Substitutions in a minibinder against a magnesium chelatase ChlI-like domain

The binder covered a mostly helical, largely nonpolar surface near the C-terminus of its target, the magnesium chelatase ChlI-like catalytic domain-containing protein from an unclassified Mycolicibacterium. The binder had 72 residues and met this surface with its first and third helices.

Target sequence: MGLLASLPGRSALWHATVQAVARSAIAGGRLLLFGPAGSGKTVLAEAVVDWLNNQARVSASEQRCAARLVDDIDVQSRPDADLLRTRLEAGSQLLTVATTEGLTTADLDDRLLGEFEHVVGVPDLSRRPDDIADIAAQVVSRITDGRAALTR

Starting binder: PTPRERLKANLREAIRYIRQVLGEDDPDANALQRFLDEPPPEGETDEEFFRKAMEGFDRLIKSLRRYKRRRQ

Predicted structure:
């Protein structure tokens, strides 16, 4: 199952974002998603991790690294940033998808930012309003196990 | 259509979907609907409008998540 098909949203901006994320994730290493609160960055990160791990599981002829999620790396102090860098380095054989809140990465500790080979911005929902109804429909469907047919 | 009008239309459609599950009297759905229907405050920028609208939508999604937990 393709990554894009597993996620709600039909806007061109969202599709471009998901495709950039998928290319970065397959390239390997550590991937950082940044975006404002409510952008869906954590949902996207979770989907990418699941997608990468499913790819590893079904690839019988290849050794593939497991993927992990490191959510919300917005650390408040240099010791916490150093601890997180140690965690990332200790799991260097894992594919890593992390998230940080912000319109940019400017406030993130530079040494921590340097741990990531790929950095992709997730646009706010206000920039892709056409995705909002699709997201609502998917949330409703998941909560009701598909029983609440949405009428138009 | 303006960016505000586009956001409003999509939020109204989202409210319609969510009310089918939470009911027509859900307070978060009603609050967001009132926000969308009321005239804007004097001097409100599009950025302020977008922020308030998205905060209302976040509350509504949280109501859906609480609904799921109560059914489990």
């Amino acid at each position: 199952m393709g990554l894009l098909a597993s996620l709600p949203g039909r806007s061109a901006l969202w599709h471009a974002t998901v495709q950039a994320v998928a290319r970065s994730a397959i390239a390997g290493g550590r991937l950082l998603l940044f975006g404002p609160a409510g952008s869906g960055k954590t949902v996207l990160a979770e989907a990418v991790v699941d997608w990468l791990n499913n790819q590893a599981r079904v690839s019988a002829s290849e050794q593939r690294c497991a993927a992990r999620l490191v959510d919300d790396i917005d650390v408040q102090s240099r010791p916490d940033a150093d601890l997180l860098r140690t965690r990332l380095e200790a799991g260097s054989q894992l594919l890593t998808v992390a998230t940080t809140e912000g319109l940019t990465t400017a406030d993130l500790d530079d040494r921590l930012l340097g741990e990531f080979e790929h950095v992709v911005g997730v646009p706010d929902l206000s920039r892709r309003p056409d995705d909002i109804a699709d997201i609502a429909a998917q949330v409703v469907s998941r909560i009701t196990d598909g029983r609440a047919a949405l009428t138009r | 259509p303006t960016p505000r009008e586009r956001l409003k239309a999509n939020l109204r459609e989202a409210i319609r979907y969510i009310r089918q599950v939470l009911g027509e009297d859900d307070p978060d759905a009603n609050a967001l609907q009132r926000f969308l229907d009321e005239p804007p405050p004097e001097g409100e920028t599009d950025e302020e409008f977008f922020r308030k609208a998205m905060e209302g939508f976040d509350r509504l999604i949280k109501s859906l998540r609480r609904y799921k937990r109560r059914r489990q």

Nothing was measured in a laboratory, so every structure and effect described here is a computed prediction. Each variant was made from, and compared with, the best design up to that point, called the parent. All substitutions were in the binder.

1. D58L replaced an aspartate in helix 3 that had no lasting contact with the target. The variant was more likely to bind, by the model, and became the parent. The binder shifted, bringing L58 against target A37 and G38 and binder F57 against target L125, while M54 left target I132. Leucine probably suited this spot because it can be buried without the cost of stripping water from a charge.

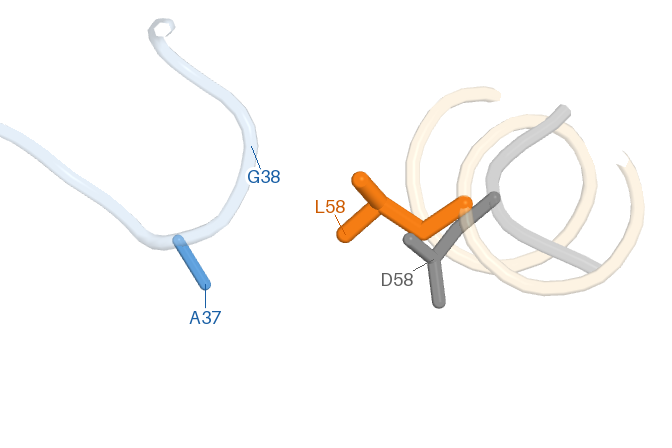
D58L beside target A37 and G38, with the old side chain gray, the new one orange and target residues blue. Dashes in these pictures mark polar contacts in a single prediction; the text goes by what most predictions agree on, which may be fewer bonds.

2. K68M changed a lysine near the end of helix 3 that lay against target I143. It was predicted to destabilize the complex severely and was dropped. The model could not place this variant reliably, leaving no contacts to explain the loss.

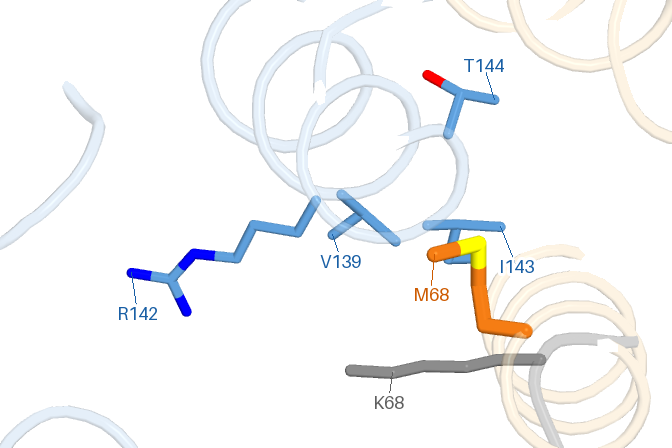
K68M with target V139, R142, I143 and T144.

3. Q20E put a charge on a helix 1 side chain that only grazed target A149, L150 and T151. By the model, binding became less likely, and Q20 stayed. The binder's position was uncertain, so it is only a guess that a carboxylate was unwelcome beside this uncharged stretch.

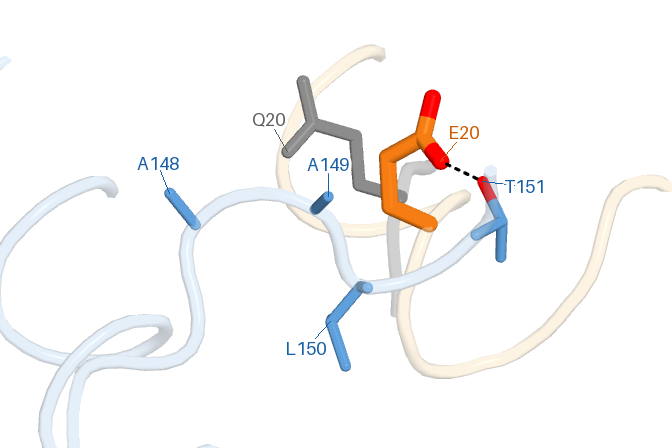
Q20E near target A148, A149, L150 and T151.

4. Y17L exchanged a helix 1 tyrosine resting on target A137. The substitution was predicted to stabilize the complex and was carried forward. Leucine kept the same contact. A smaller, wholly nonpolar side chain may have fitted this alanine-rich face more easily.

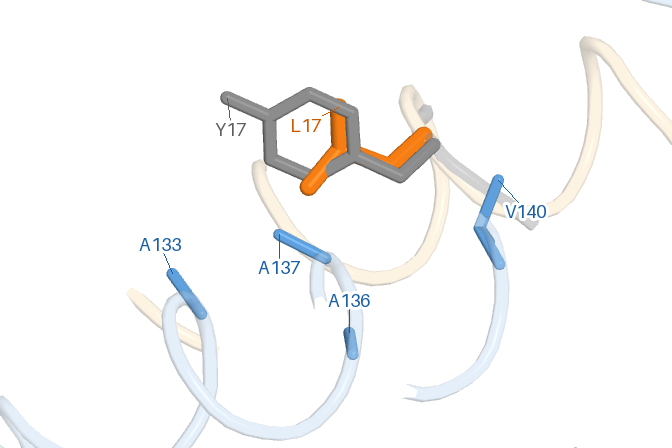
Y17L facing target A133, A136, A137 and V140.

5. Q20D+V21I+F50W altered three sites: Q20 now had no stable partner, V21 touched target V140, and F50 touched target S126. The model made this combination less likely to bind, and it was set aside. D20 found no partner either, I21 added target T144, and W50 stayed on target S126. These contacts did not account for the decline, and no single substitution could be blamed.

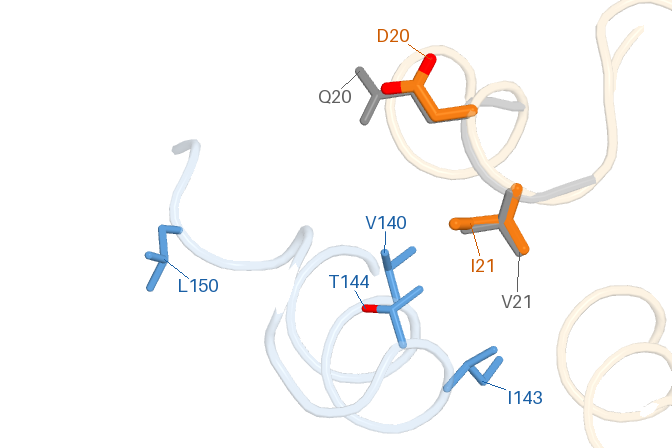
V21I and Q20D with target V140, I143, T144 and L150.

6. L7V shortened a side chain early in helix 1 that leaned on target P129. The predicted complex was more stable, making this variant the parent. V7 lay against target S126 instead. Perhaps the smaller residue let the helix settle better, though the exchange of partners gave no clear reason.

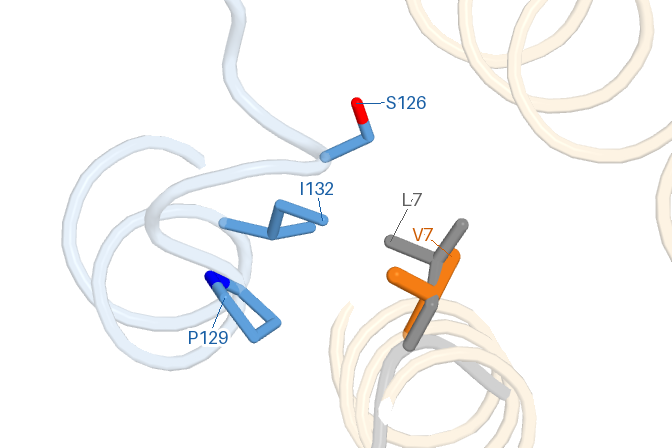
L7V among target S126, P129 and I132.

7. L11A trimmed a helix 1 leucine that was packed against target I132. The variant was far less likely to bind, by the model, and was not kept. Alanine hardly reached that isoleucine, and binder N10 lost its hydrogen bond to the backbone of target P129. In this parent, the leucine's bulk apparently helped seat helix 1.

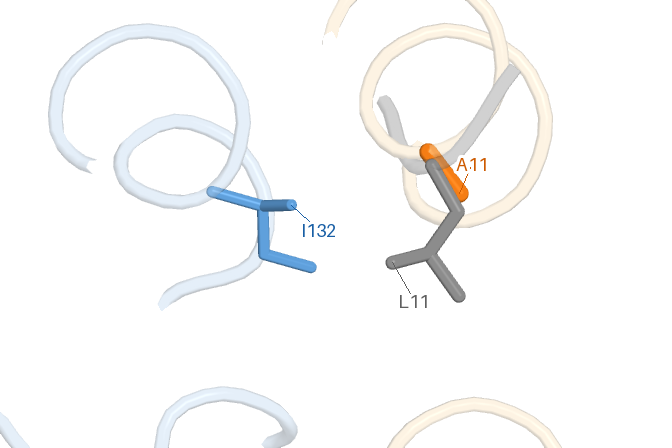
L11A opposite target I132.

8. L11A+F50T+R65F combined the same trim, at target I132, with changes to F50, on target S126, and R65, which just brushed target V43. Together they were predicted to stabilize the complex, and all three passed into the parent. A11 still scarcely reached target I132, T50 stayed on target S126, and F65 covered target V139 and I143. Binder V7 and M54 gained target P129, and I18 gained target A136. Meanwhile R6 and N10 lost their contacts with target P129, and L58 left target A37. New hydrophobic packing may have offset the missing leucine, but neither F50T nor R65F was tested alone.

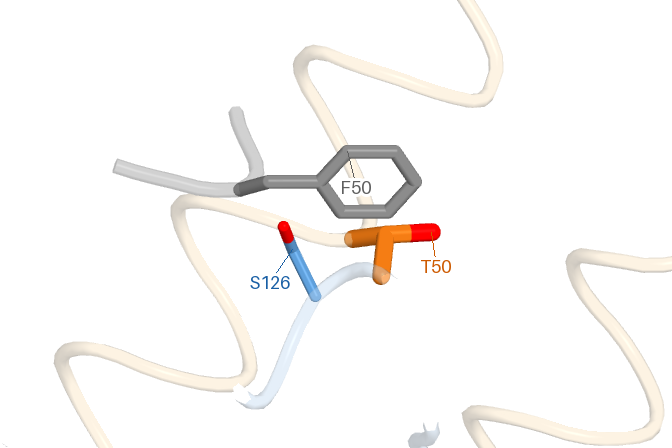
F50T next to target S126.

9. L58D restored the original aspartate where leucine now touched target G38 and L125. A large predicted destabilization followed, so leucine remained. D58 hydrogen-bonded to the backbone of target G38, and the binder moved. Binder N10 gained target A133 and I61 gained target V43, but I18 came off target A136 and M54 off target P129. The polar bond seemed a poor trade for nonpolar packing.

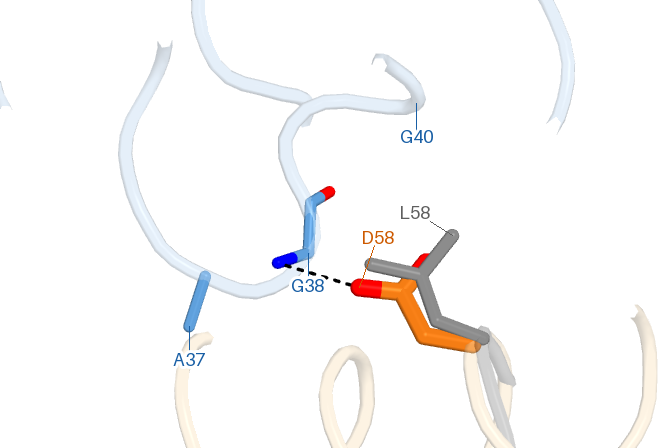
L58D with target A37, G38 and G40.

10. E13D+F57Y+Y67W changed E13, against target A133; F57, among target L125, I132 and I135; and Y67, against target I143. Binding was much less likely, by the model, and none was retained. D13 fell almost out of reach, Y57 lost target I135, and W67 kept its partner. Binder I18, M54 and L58 also lost contacts. A hydroxyl in the nonpolar cluster was a plausible cause, but the three effects were not separated.

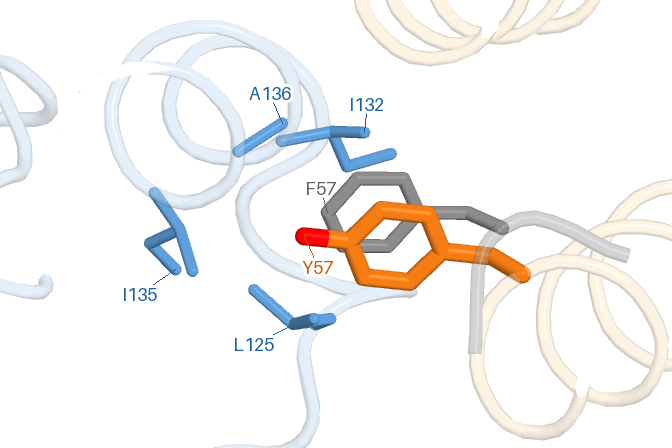
F57Y among target L125, I132, I135 and A136.

11. L17I swapped the leucine on target A137 for its β-branched isomer. Predicted stability was essentially unchanged, and the parent stood. I17 reached target A133, A136 and V140 as well, and binder A14 met target I132. The extra contacts brought no evident benefit, suggesting that either aliphatic shape was adequate.

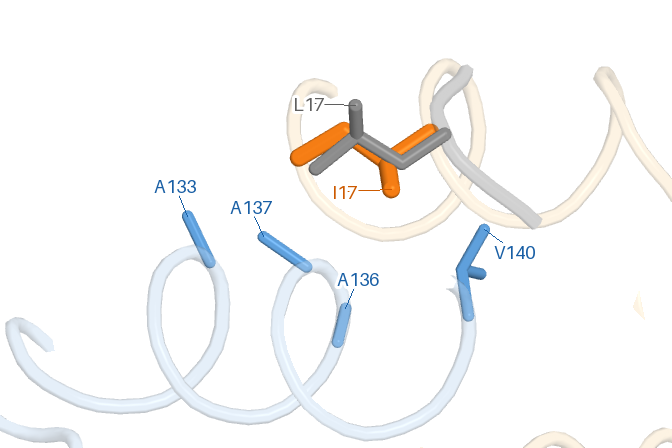
L17I facing target A133, A136, A137 and V140.

12. I61V took one carbon from a helix 3 residue touching target V139. The variant was about as likely to bind as the parent, by the model, and was not adopted. Valine made no persistent contact. Binder L64 and F65 also covered target V139, which may have made this contact dispensable.

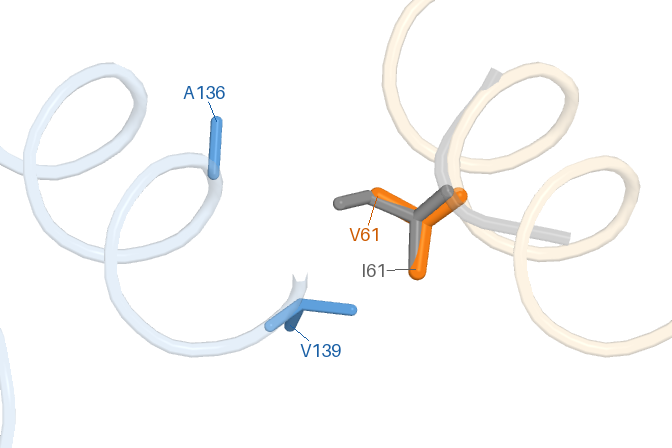
I61V near target A136 and V139.

13. K68H placed an imidazole where lysine lay along target I143. The model predicted no real change in stability, and lysine was kept. H68 held the contact, although binder Y67 lost its own with that isoleucine. A full positive charge therefore seemed unnecessary at position 68.

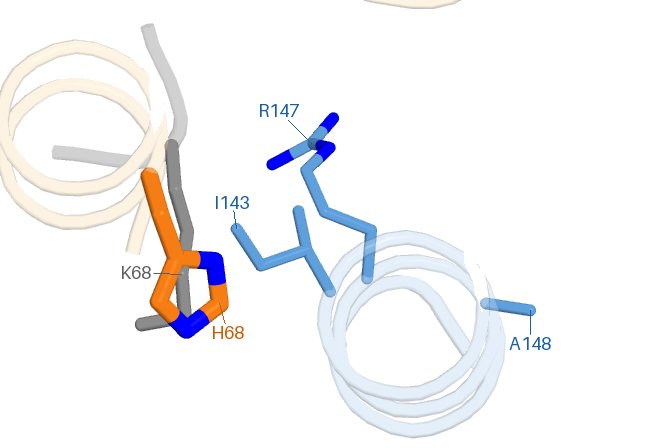
K68H with target I143, R147 and A148.

14. A14D replaced a helix 1 alanine in faint contact with target I132, A133 and A136. This was predicted to destabilize the complex greatly and was discarded. No dependable binding arrangement emerged. Most likely the larger, charged side chain had neither room nor a polar partner against that nonpolar face.

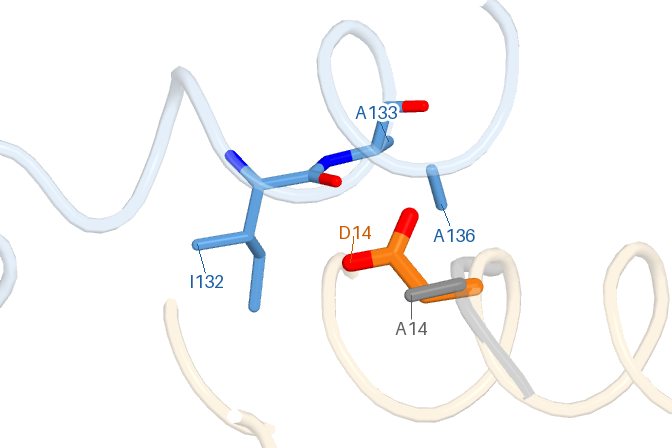
A14D opposite target I132, A133 and A136.

15. T50F+F57L+K68Y changed the helix 3 residues that touched target S126, the target L125/I132/I135 cluster and target I143, respectively. By the model, the variant was far less likely to bind, and the parent was retained. Its placement was too uncertain to yield contacts. Shrinking F57 or restoring bulk at position 50 could have spoiled the fit, but this variant could not assign the cause.

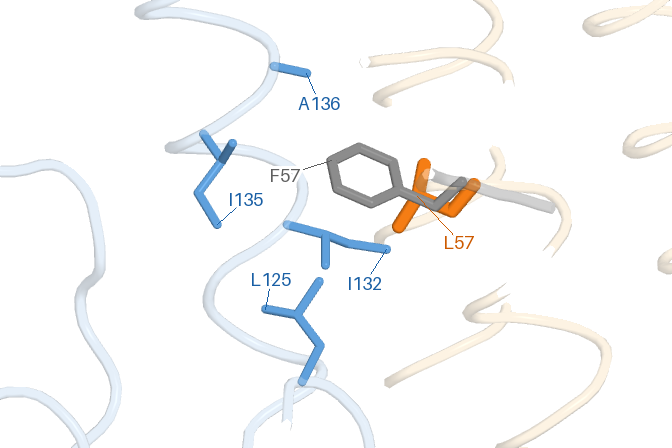
F57L among target L125, I132, I135 and A136.

16. F57W enlarged the ring lying among target L125, I132 and I135. The complex was predicted to be much less stable, so phenylalanine stayed. W57 gave up target L125 for A136, and the binder shifted, taking M54 off target P129 and L58 off target L125. The indole was probably too large to fit without displacing its neighbors.

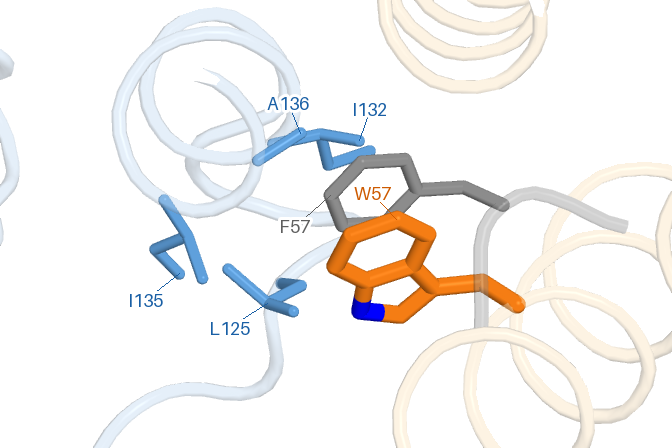
F57W among target L125, I132, I135 and A136.

17. L58E substituted glutamate for the leucine against target G38 and L125. The likelihood of binding fell sharply in the model, and the variant was dropped. E58 hydrogen-bonded to the backbone of target G40, K41 and T42 and touched G40 and V43. The binder moved, with R6 and N10 gaining contacts while I18 and M54 lost the same ones as with aspartate. The target loop apparently drew the carboxylate in at the expense of packing elsewhere.

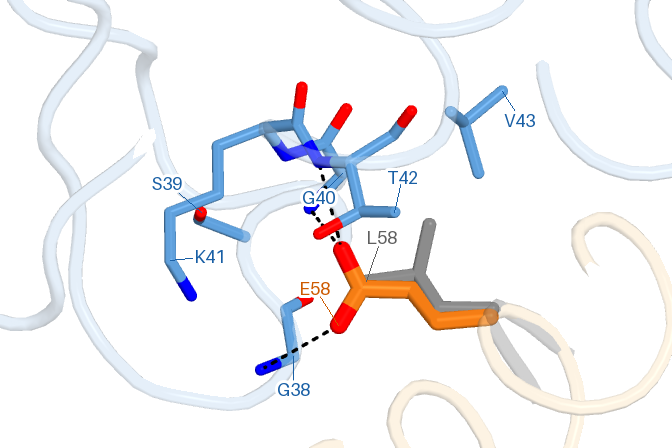
L58E along target residues G38 to V43.

18. K68Y changed the lysine on target I143 to tyrosine, this time alone. Predicted stability stayed about level, and the parent was unchanged. As with histidine, the ring touched target I143 while binder Y67 let go. This suggested that the loss in variant 15 involved T50F, F57L or both. Since two rings were tolerated here, the methionine result remained unexplained.

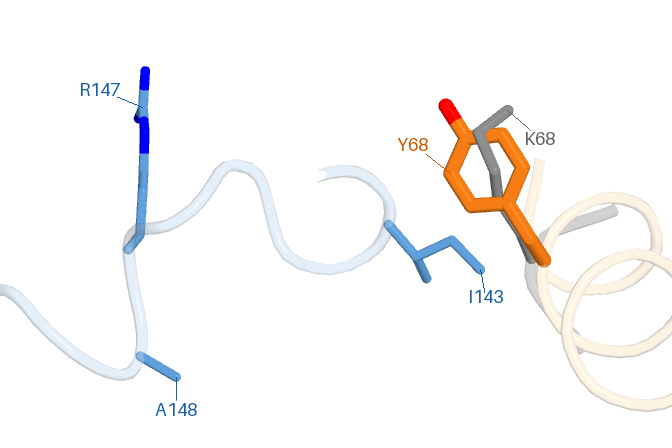
K68Y with target I143, R147 and A148.

The best design overall was variant 8, carrying L7V+L11A+Y17L+F50T+D58L+R65F. By the model, it was far more likely to bind than the starting binder, and its interface was predicted with confidence.

Final binder: PTPRERVKANAREAIRLIRQVLGEDDPDANALQRFLDEPPPEGETDEEFTRKAMEGFLRLIKSLFRYKRRRQ

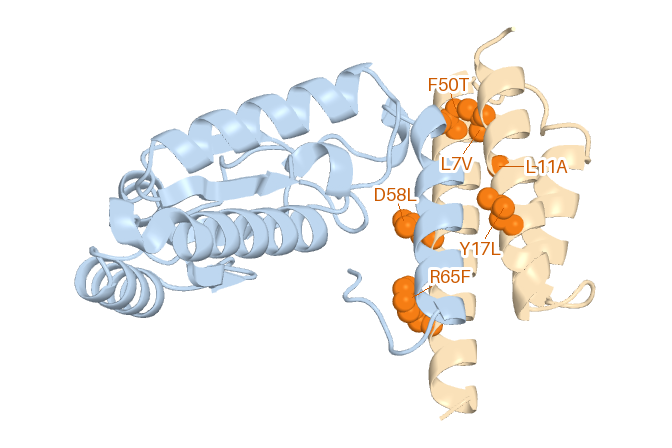
The final complex, with the target pale blue, the binder pale orange and side chains that differ from the start as orange spheres.

The predictions favored close nonpolar packing along the target from L125 to I143. On binder helix 3, M54, F57 and L58 gathered around target L125, with phenylalanine preferred at 57 and leucine at 58, beside target G38. Farther along, L64, F65, Y67 and K68 covered the target V139/I143 patch. Position 61 tolerated valine, and 68 accepted lysine, histidine or tyrosine.

On helix 1, the predictions favored modest side chains: valine at 7 against target P129, alanine at 14, and leucine or isoleucine at 17 against target A137. Binder I18 and V21 continued the stripe onto target A136 and V140, while R6 made a salt bridge and N10 a hydrogen bond with target D130.

The changes to avoid, by the model, were acidic residues at 14 and 58, glutamate at 20, tryptophan at 57, methionine at 68, and alanine at 11 on its own, since it was favored only alongside T50 and F65.